# Nanobody variants against a Colwelliaceae acyl carrier protein phosphodiesterase

Target sequence: MGDFTKGVNLASLPKPIMRGIENHRFVDKFTDNHPEVRALKPLLSDKRRRFYAIISDVVFDHFLVNHWQQFSAQSFTQFSQYSYRQLELSVDLMPEKMRYMVERMIAQDWLSSYADIANTGRAIDSISKRIRFDNHLAGAIVEVEQHYRQYEQVFLTFFPQLVIQVKKQNIEL

Starting nanobody (VHH): QLQLVESGGGLVQAGGSMRLSCAASENLLSYMVGWHRQAPGKQRELVAKIAGEDIYYADSVKGRFTISRDNTKNTVYLQMNSLKVEDTAVYYCAAENLLFDFDYWGQGTQVTVSS

Structure prediction before any mutation:
Amino acid sequence: MGDFTKGVNLASLPKPIMRGIENHRFVDKFTDNHPEVRALKPLLSDKRRRFYAIISDVVFDHFLVNHWQQFSAQSFTQFSQYSYRQLELSVDLMPEKMRYMVERMIAQDWLSSYADIANTGRAIDSISKRIRFDNHLAGAIVEVEQHYRQYEQVFLTFFPQLVIQVKKQNIEL
Amino acid sequence: QLQLVESGGGLVQAGGSMRLSCAASENLLSYMVGWHRQAPGKQRELVAKIAGEDIYYADSVKGRFTISRDNTKNTVYLQMNSLKVEDTAVYYCAAENLLFDFDYWGQGTQVTVSS
């Protein structure tokens, strides 16, 4: 969510690229180490528990989209279109793999698609396919849906704290 | 930048054992981590990978090598048993981010198996 497909990271490409990379790394560390996020781990089956960080990062994009109005005066559509515009302005500066991914993200409107939990599940399953050997990540969305309110509550507790810490890090940089 | 530092390489006699370590500067929870090796004059080849609890081994090392990870130490290990002369190579640790398509590589550690 906030560490990979969020506009904080992708929308900051205008400048400097290094600041965007540092925010991305910080969001990853803060999310993965957060006590409430780590408390989601036992909700997963034994075979999937080691994937909890990946699963929560993807699932939090769903909750961010659905709760967007609590965190921004800008509509989600205004945010997503602005973010895509900023990515388009910077696409020629990206490595070829990143450019290809970004162009597909814009064409398919990935940011808006996470509002539907089924699309979030497909994103998890796509990651499972990229591992390219037998693994248990695919289908994890079913387990998230079984504990939907708990994941949602963790997001609502966690995300305001993340926003504060990202702003603090940017000031100190 | 995620940094990976391999250690544990060196000289060992055939039939012996050795454990390689790959220490990461950050947690590896969103990464698939693997060991690759490159023998002199050969192309780099995948040895083992771990993602979550799921593990892959190349046929040439299956049953002899074990990959494991310690998330509290941000470290991935390769336990190599029953070593053969053909296992002689530079061993590289690689971490591939599962959420984005980018990866990081260590500088490698030499493993030499003498007969």
């Amino acid at each position: 969510m906030g560490d990979f497909t969020k506009g904080v990271n992708l929308a900051s490409l205008p400048k400097p690229i290094m600041r965007g990379i540092e925010n991305h790394r910080f969001v990853d560390k803060f999310t993965d180490n957060h006590p409430e996020v780590r408390a989601l781990k036992p909700l997963l089956s034994d075979k999937r528990r080691r994937f909890y960080a990946i699963i929560s990062d993807v699932v939090f994009d769903h909750f961010l989209v659905n709760h967007w109005q609590q965190f921004s005066a800008q509509s989600f559509t205004q945010f997503s279109q602005y973010s895509y515009r900023q990515l388009e302005l910077s696409v020629d500066l990206m490595p070829e793999k990143m450019r290809y991914m970004v162009e597909r993200m814009i064409a398919q409107d990935w940011l808006s698609s996470y509002a539907d939990i089924a699309n979030t599940g497909r994103a998890i399953d796509s990651i499972s396919k990229r591992i390219r050997f037998d693994n248990h990540l695919a289908g994890a969305i079913v387990e998230v849906e079984q504990h939907y309110r708990q994941y949602e509550q963790v997001f609502l507790t966690f995300f305001p704290q993340l926003v504060i810490q990202v702003k603090k890090q940017n000031i100190e940089l | 930048q995620l940094q990976l530092v391999e250690s544990g390489g060196g000289l060992v006699q055939a039939g012996g054992s050795m454990r390689l370590s790959c220490a990461a500067s950050e947690n590896l929870l969103s990464y698939m981590v693997g060991w690759h090796r490159q023998a002199p004059g050969k192309q780099r080849e995948l040895v083992a990978k771990i993602a979550g609890e799921d593990i892959y081994y190349a046929d040439s090392v299956k049953g002899r090598f074990t990959i494991s990870r310690d998330n509290t130490k941000n470290t991935v290990y390769l336990q190599m048993n029953s070593l053969k002369v053909e296992d002689t190579a530079v061993y590289y640790c690689a971490a591939e981010n599962l959420l984005f398509d980018f990866d990081y590589w260590g500088q490698g550690t030499q493993v030499t198996v003498s007969s």

The site on the target, an acyl carrier protein phosphodiesterase from Colwelliaceae, spans several helices and adjoining loops. Its hydrophobic residues include Phe51, Ile54, Ile127, Ile131 and Phe133, and its charged residues include Arg25, Asp32, Arg50, Asp57, Lys97 and Arg130. The nanobody meets this surface with all three complementarity-determining regions (CDRs). Numbering is sequential along each chain and follows no antibody scheme.

All structures and effects on binding are computed, not measured. Each design is made from and compared with the reference, the best design so far, which is initially the starting nanobody. Changes carry forward only when a design becomes the reference.

## CDR3 and the flank of CDR2

Design 1 changes tyrosine 56 to valine in CDR2 and leucine 99 to tryptophan in CDR3, and is predicted to bind much more weakly. In the reference, Tyr56 rests against target Phe133, and Leu99 against target Ile54 and Asp57. The variant has no reliable pose. Valine may be too short, or tryptophan too bulky, but the two effects cannot be separated.

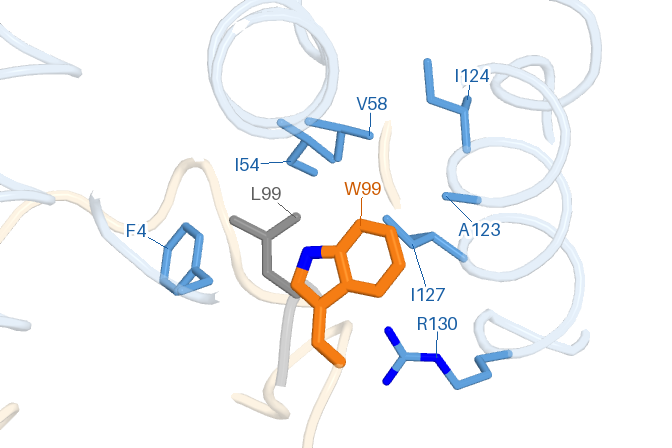
Leucine 99 to tryptophan, overlaid on the reference pose, with the old side chain gray, the new one orange and target residues, including Ile54, Val58 and Ile127, blue. Here and below, any dashes link polar atoms that lie close in one sampled model; only those that persist from model to model count as bonds in the text.

Design 2 changes phenylalanine 102 to leucine in CDR3. The predicted effect is strongly negative. Phe102 has no consistent target contact in this reference, and the variant cannot be placed with confidence, so the contacts do not explain the loss.

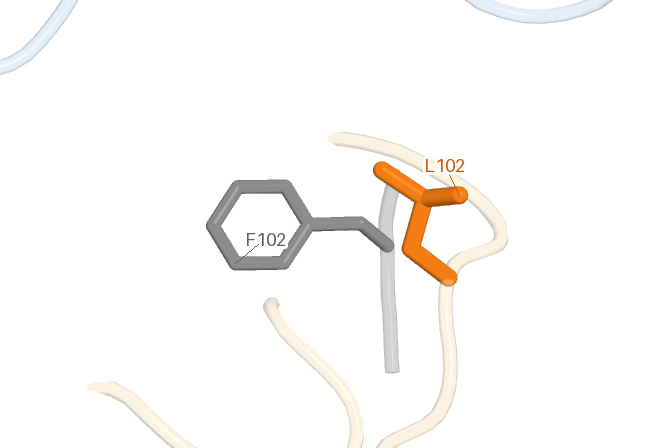
Phenylalanine 102 to leucine, overlaid on the reference pose, with no target residue near enough to draw.

Design 3, aspartate 101 to tyrosine in CDR3, is predicted to bind more tightly. Asp101 lies against target Lys97 and forms a salt bridge with it, whereas Tyr101 contacts target Arg130 and hydrogen-bonds to it. An aromatic ring offers arginine a broad surface, which may be worth more than the original ion pair. The gain comes despite the loss of a salt bridge between binder Glu26 and target Arg25, and this design becomes the reference.

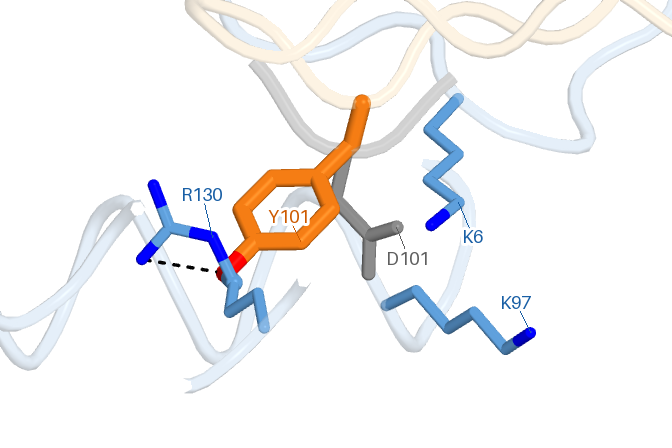
Aspartate 101 to tyrosine, with target Lys6, Lys97 and Arg130.

## CDR1 and the target helices

Design 4 changes methionine 32 to glycine in CDR1 and is predicted to destabilize the complex greatly. Met32 lies against target Ile131 and Phe133, while the glycine variant yields no dependable pose. Removing the side chain probably forfeits this hydrophobic packing and may also loosen the loop.

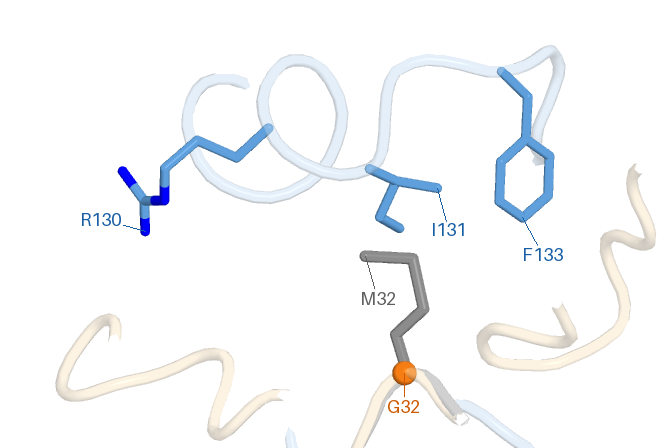
Methionine 32 to glycine, overlaid on the reference pose, with target Arg130, Ile131 and Phe133.

Design 5 changes serine 30 to arginine, also in CDR1, and is predicted to bind much more tightly. Ser30 only grazes target Asp32, Ala53 and Ile54. Arg30 packs against target Asp28, Ala53 and Ile54 and forms salt bridges with Asp28, Asp32 and Asp57. Its long, positively charged side chain appears well matched to this acidic cluster. Binder Glu26 also comes to rest against target Arg25. This design becomes the reference, carrying Arg30 and Tyr101.

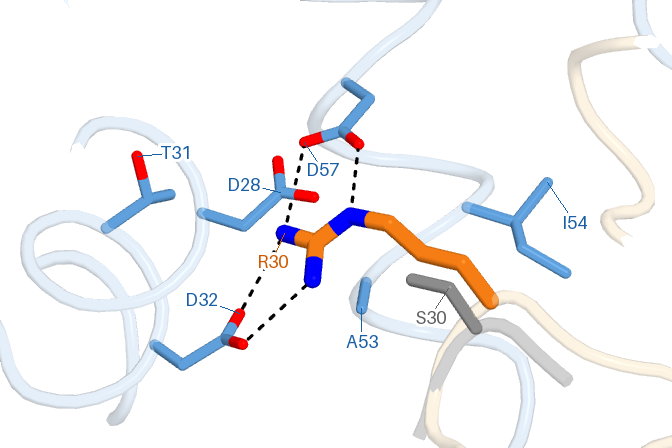
Serine 30 to arginine, with target Asp28, Asp32, Ala53, Ile54 and Asp57.

## CDR3 and CDR2 side chains

Design 6 changes phenylalanine 102 to leucine in the new background, and predicted binding is about the same. Phe102 now touches target Met98, as does leucine, although binder Glu26 loses its packing with target Arg25. The contrast with design 2 suggests that the cost of a change depends on the rest of the interface.

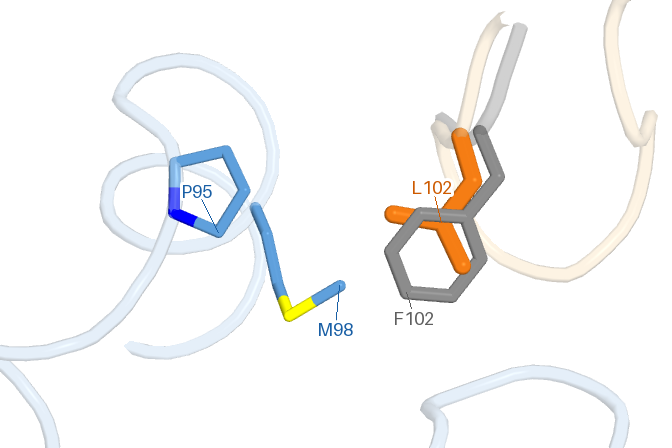
Phenylalanine 102 to leucine, with target Pro95 and Met98.

Design 7 combines isoleucine 55 to threonine in CDR2 with phenylalanine 100 to serine in CDR3. The predicted effect is positive. Either residue at position 55 merely brushes target Phe133. Phe100 contacts target His24 and Met101, whereas Ser100 has no persistent partner, and binder Glu26 stops packing against target Arg25. These lost contacts do not account for the gain, and neither change can be credited alone. Both carry forward in the new reference.

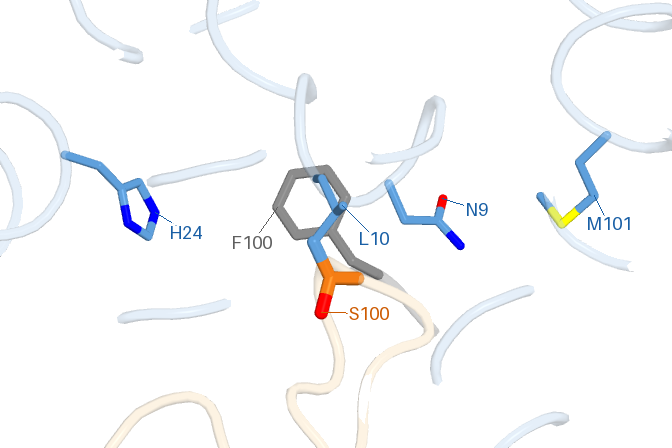
Phenylalanine 100 to serine, with target Asn9, Leu10, His24 and Met101.

For design 8, glutamate 53 to aspartate in CDR2, the predicted effect is neutral. Both residues lie against target Arg50 and form a salt bridge with it, so the pairing seems to tolerate a shorter acidic side chain.

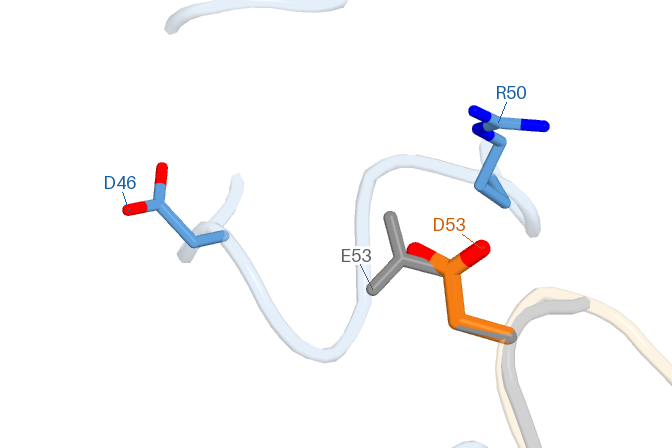
Glutamate 53 to aspartate, with target Asp46 and Arg50.

## Around target Phe51, Ile131 and Phe133

Design 9 changes methionine 32 to isoleucine in CDR1 and tyrosine 101 to proline in CDR3, and is predicted to bind more weakly. Ile32 keeps the contact with target Ile131 but loses Phe133. Tyr101, which here lies against target Met101 and Arg130, gives way to a proline touching target Lys97 and Met98. The backbone of binder Gln1 gains a hydrogen bond to target Arg25. The shorter reach of isoleucine, the missing aromatic ring or the rigidity of proline could each contribute to the loss.

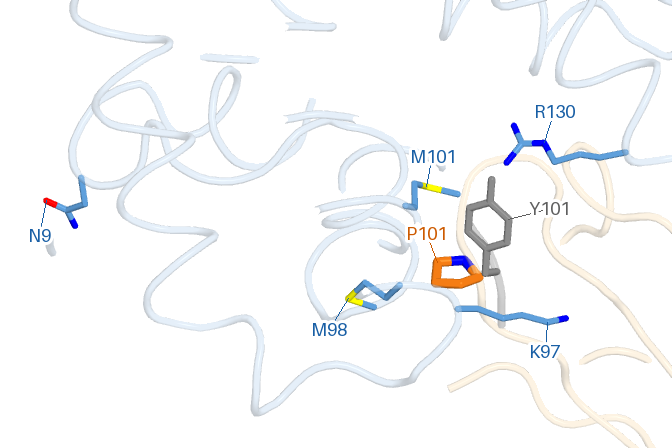
Tyrosine 101 to proline, with target Lys97, Met98, Met101 and Arg130.

Design 10, tyrosine 56 to methionine in CDR2, leaves predicted binding essentially unchanged. Methionine takes over the packing against target Phe133, which suggests that this contact does not require a ring. Elsewhere, binder Glu26 gains packing with target Arg25, and binder Phe102 loses it with target Met98.

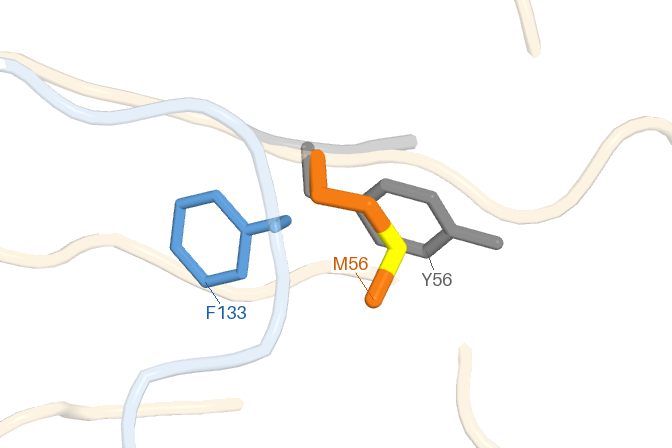
Tyrosine 56 to methionine, with target Phe133.

Design 11 pairs asparagine 27 to lysine in CDR1 with glycine 52 to glutamine in CDR2, and is predicted to destabilize the complex. Asn27 hydrogen-bonds to target Asp32, while Lys27 finds no stable contact. Gln52 packs against target Arg50 and Phe51, which glycine hardly reaches. Binder Ala51 gains contact with target Phe133, and binder Arg30 loses contact with target Ala53. The missing hydrogen bond, or strain from replacing glycine, may outweigh the added packing.

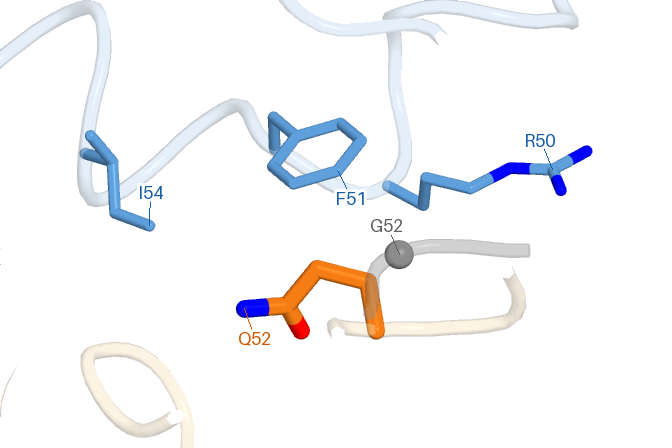
Glycine 52 to glutamine, with target Arg50, Phe51 and Ile54.

Design 12 changes methionine 32 to leucine in CDR1, with no appreciable predicted effect. Unlike isoleucine, leucine preserves the contacts with both target Ile131 and Phe133. It branches farther from the backbone and may therefore mimic methionine more closely.

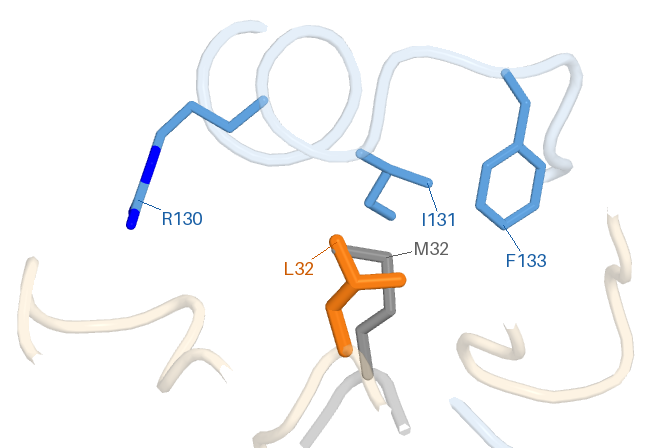
Methionine 32 to leucine, with target Arg130, Ile131 and Phe133.

## The CDRs across the helical surface

Design 13, leucine 29 to asparagine in CDR1, is predicted to bind about as tightly as the reference. Leu29 rests on target Asp32, Tyr52 and Ala53, whereas Asn29 hydrogen-bonds to that aspartate. The polar interaction plausibly compensates for the lost packing.

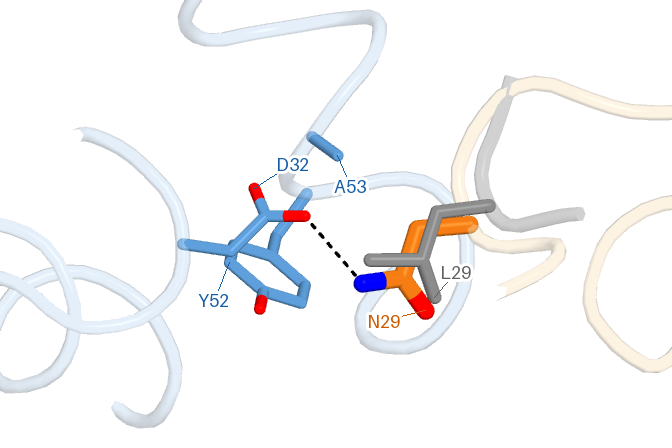
Leucine 29 to asparagine, with target Asp32, Tyr52 and Ala53.

Design 14 changes leucine 98 to alanine in CDR3, and the predicted effect is strongly negative. Leu98 sits against target Ile54, Ile127 and Ile131. Alanine reaches only Ile54, although the backbone hydrogen bond to target Arg130 survives. Other contacts shift too: binder Arg30 packs against target Asp57 instead of Ile54, binder Met32 loses target Phe133, and binder Glu26 gains packing with target Arg25. Leucine probably fills a hydrophobic hollow and helps to seat CDR1.

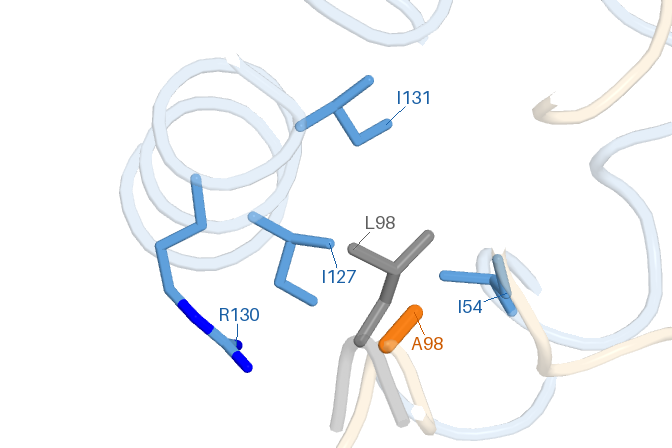
Leucine 98 to alanine, with target Ile54, Ile127, Arg130 and Ile131.

Design 15 combines arginine 30 to isoleucine in CDR1 with alanine 51 to tyrosine in CDR2. It is predicted to bind much more weakly, and no trustworthy pose emerges. Isoleucine cannot reproduce the salt bridges from Arg30 to the target aspartates, and tyrosine may not fit where Ala51 meets target Phe51 and Ile131. Either change, or both, could be responsible.

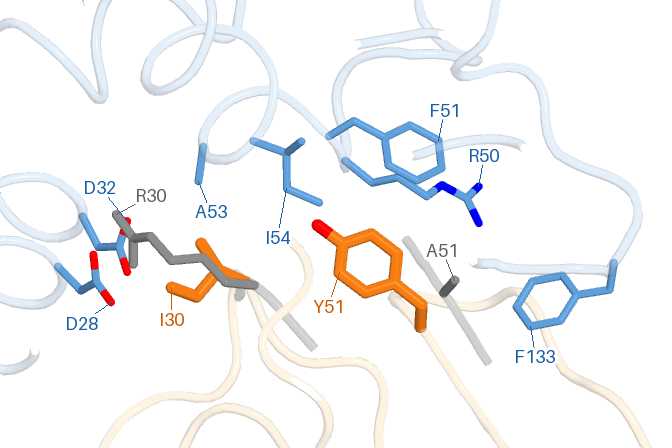
Arginine 30 to isoleucine and alanine 51 to tyrosine, with target Asp28, Asp32, Phe51, Ile54 and Phe133.

For design 16, tyrosine 101 to phenylalanine in CDR3, the predicted stability of the complex is about the same. Phenylalanine retains the contacts with target Met101 and Arg130 and adds Met98. The ring therefore seems to matter more than the hydroxyl group.

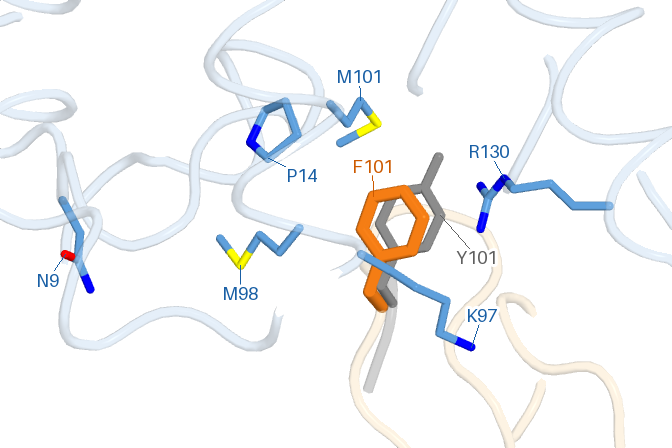
Tyrosine 101 to phenylalanine, with target Lys97, Met98, Met101 and Arg130.

Design 17 changes arginine 30 to glutamine in CDR1 and is predicted to bind more weakly. Gln30 still touches target Ile54 but loses the packing against target Asp28 and Ala53, along with the salt bridges to Asp28, Asp32 and Asp57. This isolated change supports the inference that the acidic cluster favors charge and reach over polarity alone.

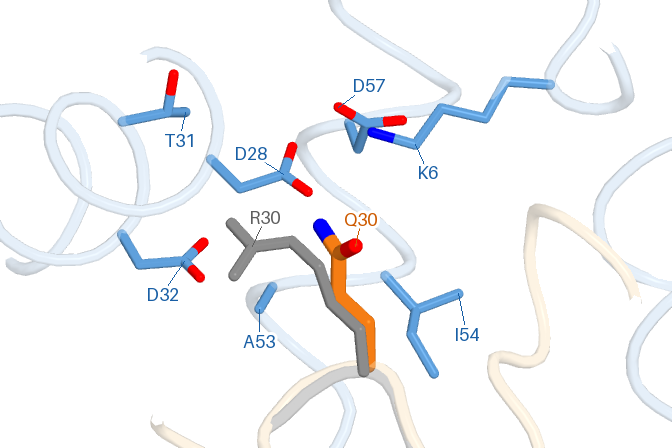
Arginine 30 to glutamine, with target Asp28, Asp32, Ala53, Ile54 and Asp57.

Design 18, methionine 32 to histidine in CDR1, is predicted to destabilize the complex severely. The variant's position on the target is uncertain, so its contacts cannot be assigned. A rigid, polar ring is probably a poor substitute for an aliphatic chain against target Ile131 and Phe133.

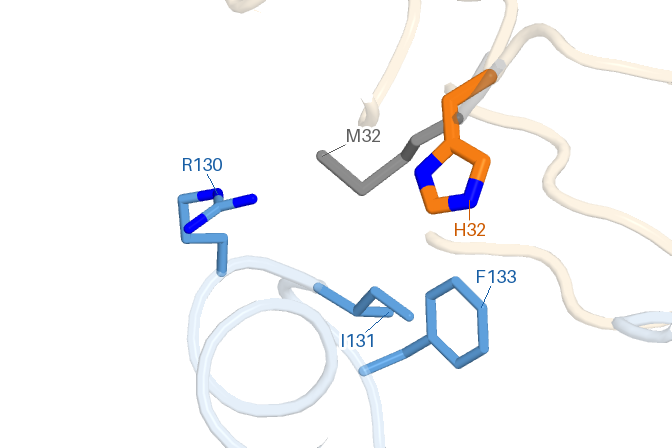
Methionine 32 to histidine, with target Arg130, Ile131 and Phe133.

## The whole interface

Design 7 is the best of the series. It carries serine 30 to arginine, isoleucine 55 to threonine, phenylalanine 100 to serine and aspartate 101 to tyrosine. It is predicted to bind much more tightly than the starting nanobody, and its interface is modelled with confidence.

Final sequence: QLQLVESGGGLVQAGGSMRLSCAASENLLRYMVGWHRQAPGKQRELVAKIAGEDTYYADSVKGRFTISRDNTKNTVYLQMNSLKVEDTAVYYCAAENLLSYFDYWGQGTQVTVSS

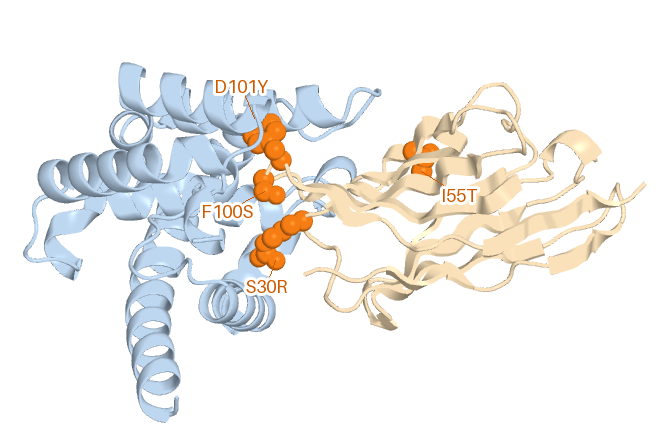
The final complex, with the target pale blue, the binder pale orange and the side chains that differ from the start as orange spheres.

The predictions favor a binder that combines charge pairing with hydrophobic packing. Position 30 is best served by arginine, facing target Asp28, Asp32 and Asp57, and position 98 by leucine, against target Ile54, Ile127 and Ile131. Methionine or leucine at 32 suits target Ile131 and Phe133, and tyrosine or phenylalanine at 101 suits target Met101 and Arg130. Binder Thr55 and Ser100 are favored as a pair.

Other binder positions allow some choice: leucine or asparagine at 29, either acidic residue at 53, and tyrosine or methionine at 56. Leucine at 102 is tolerated in only one of the two backgrounds examined. The predictions disfavor an uncharged residue at 30, glycine or histidine at 32, and alanine at 98. They also disfavor the binder pairs Val56 with Trp99, Ile32 with Pro101, Lys27 with Gln52, and Ile30 with Tyr51, without resolving each member's share of the cost.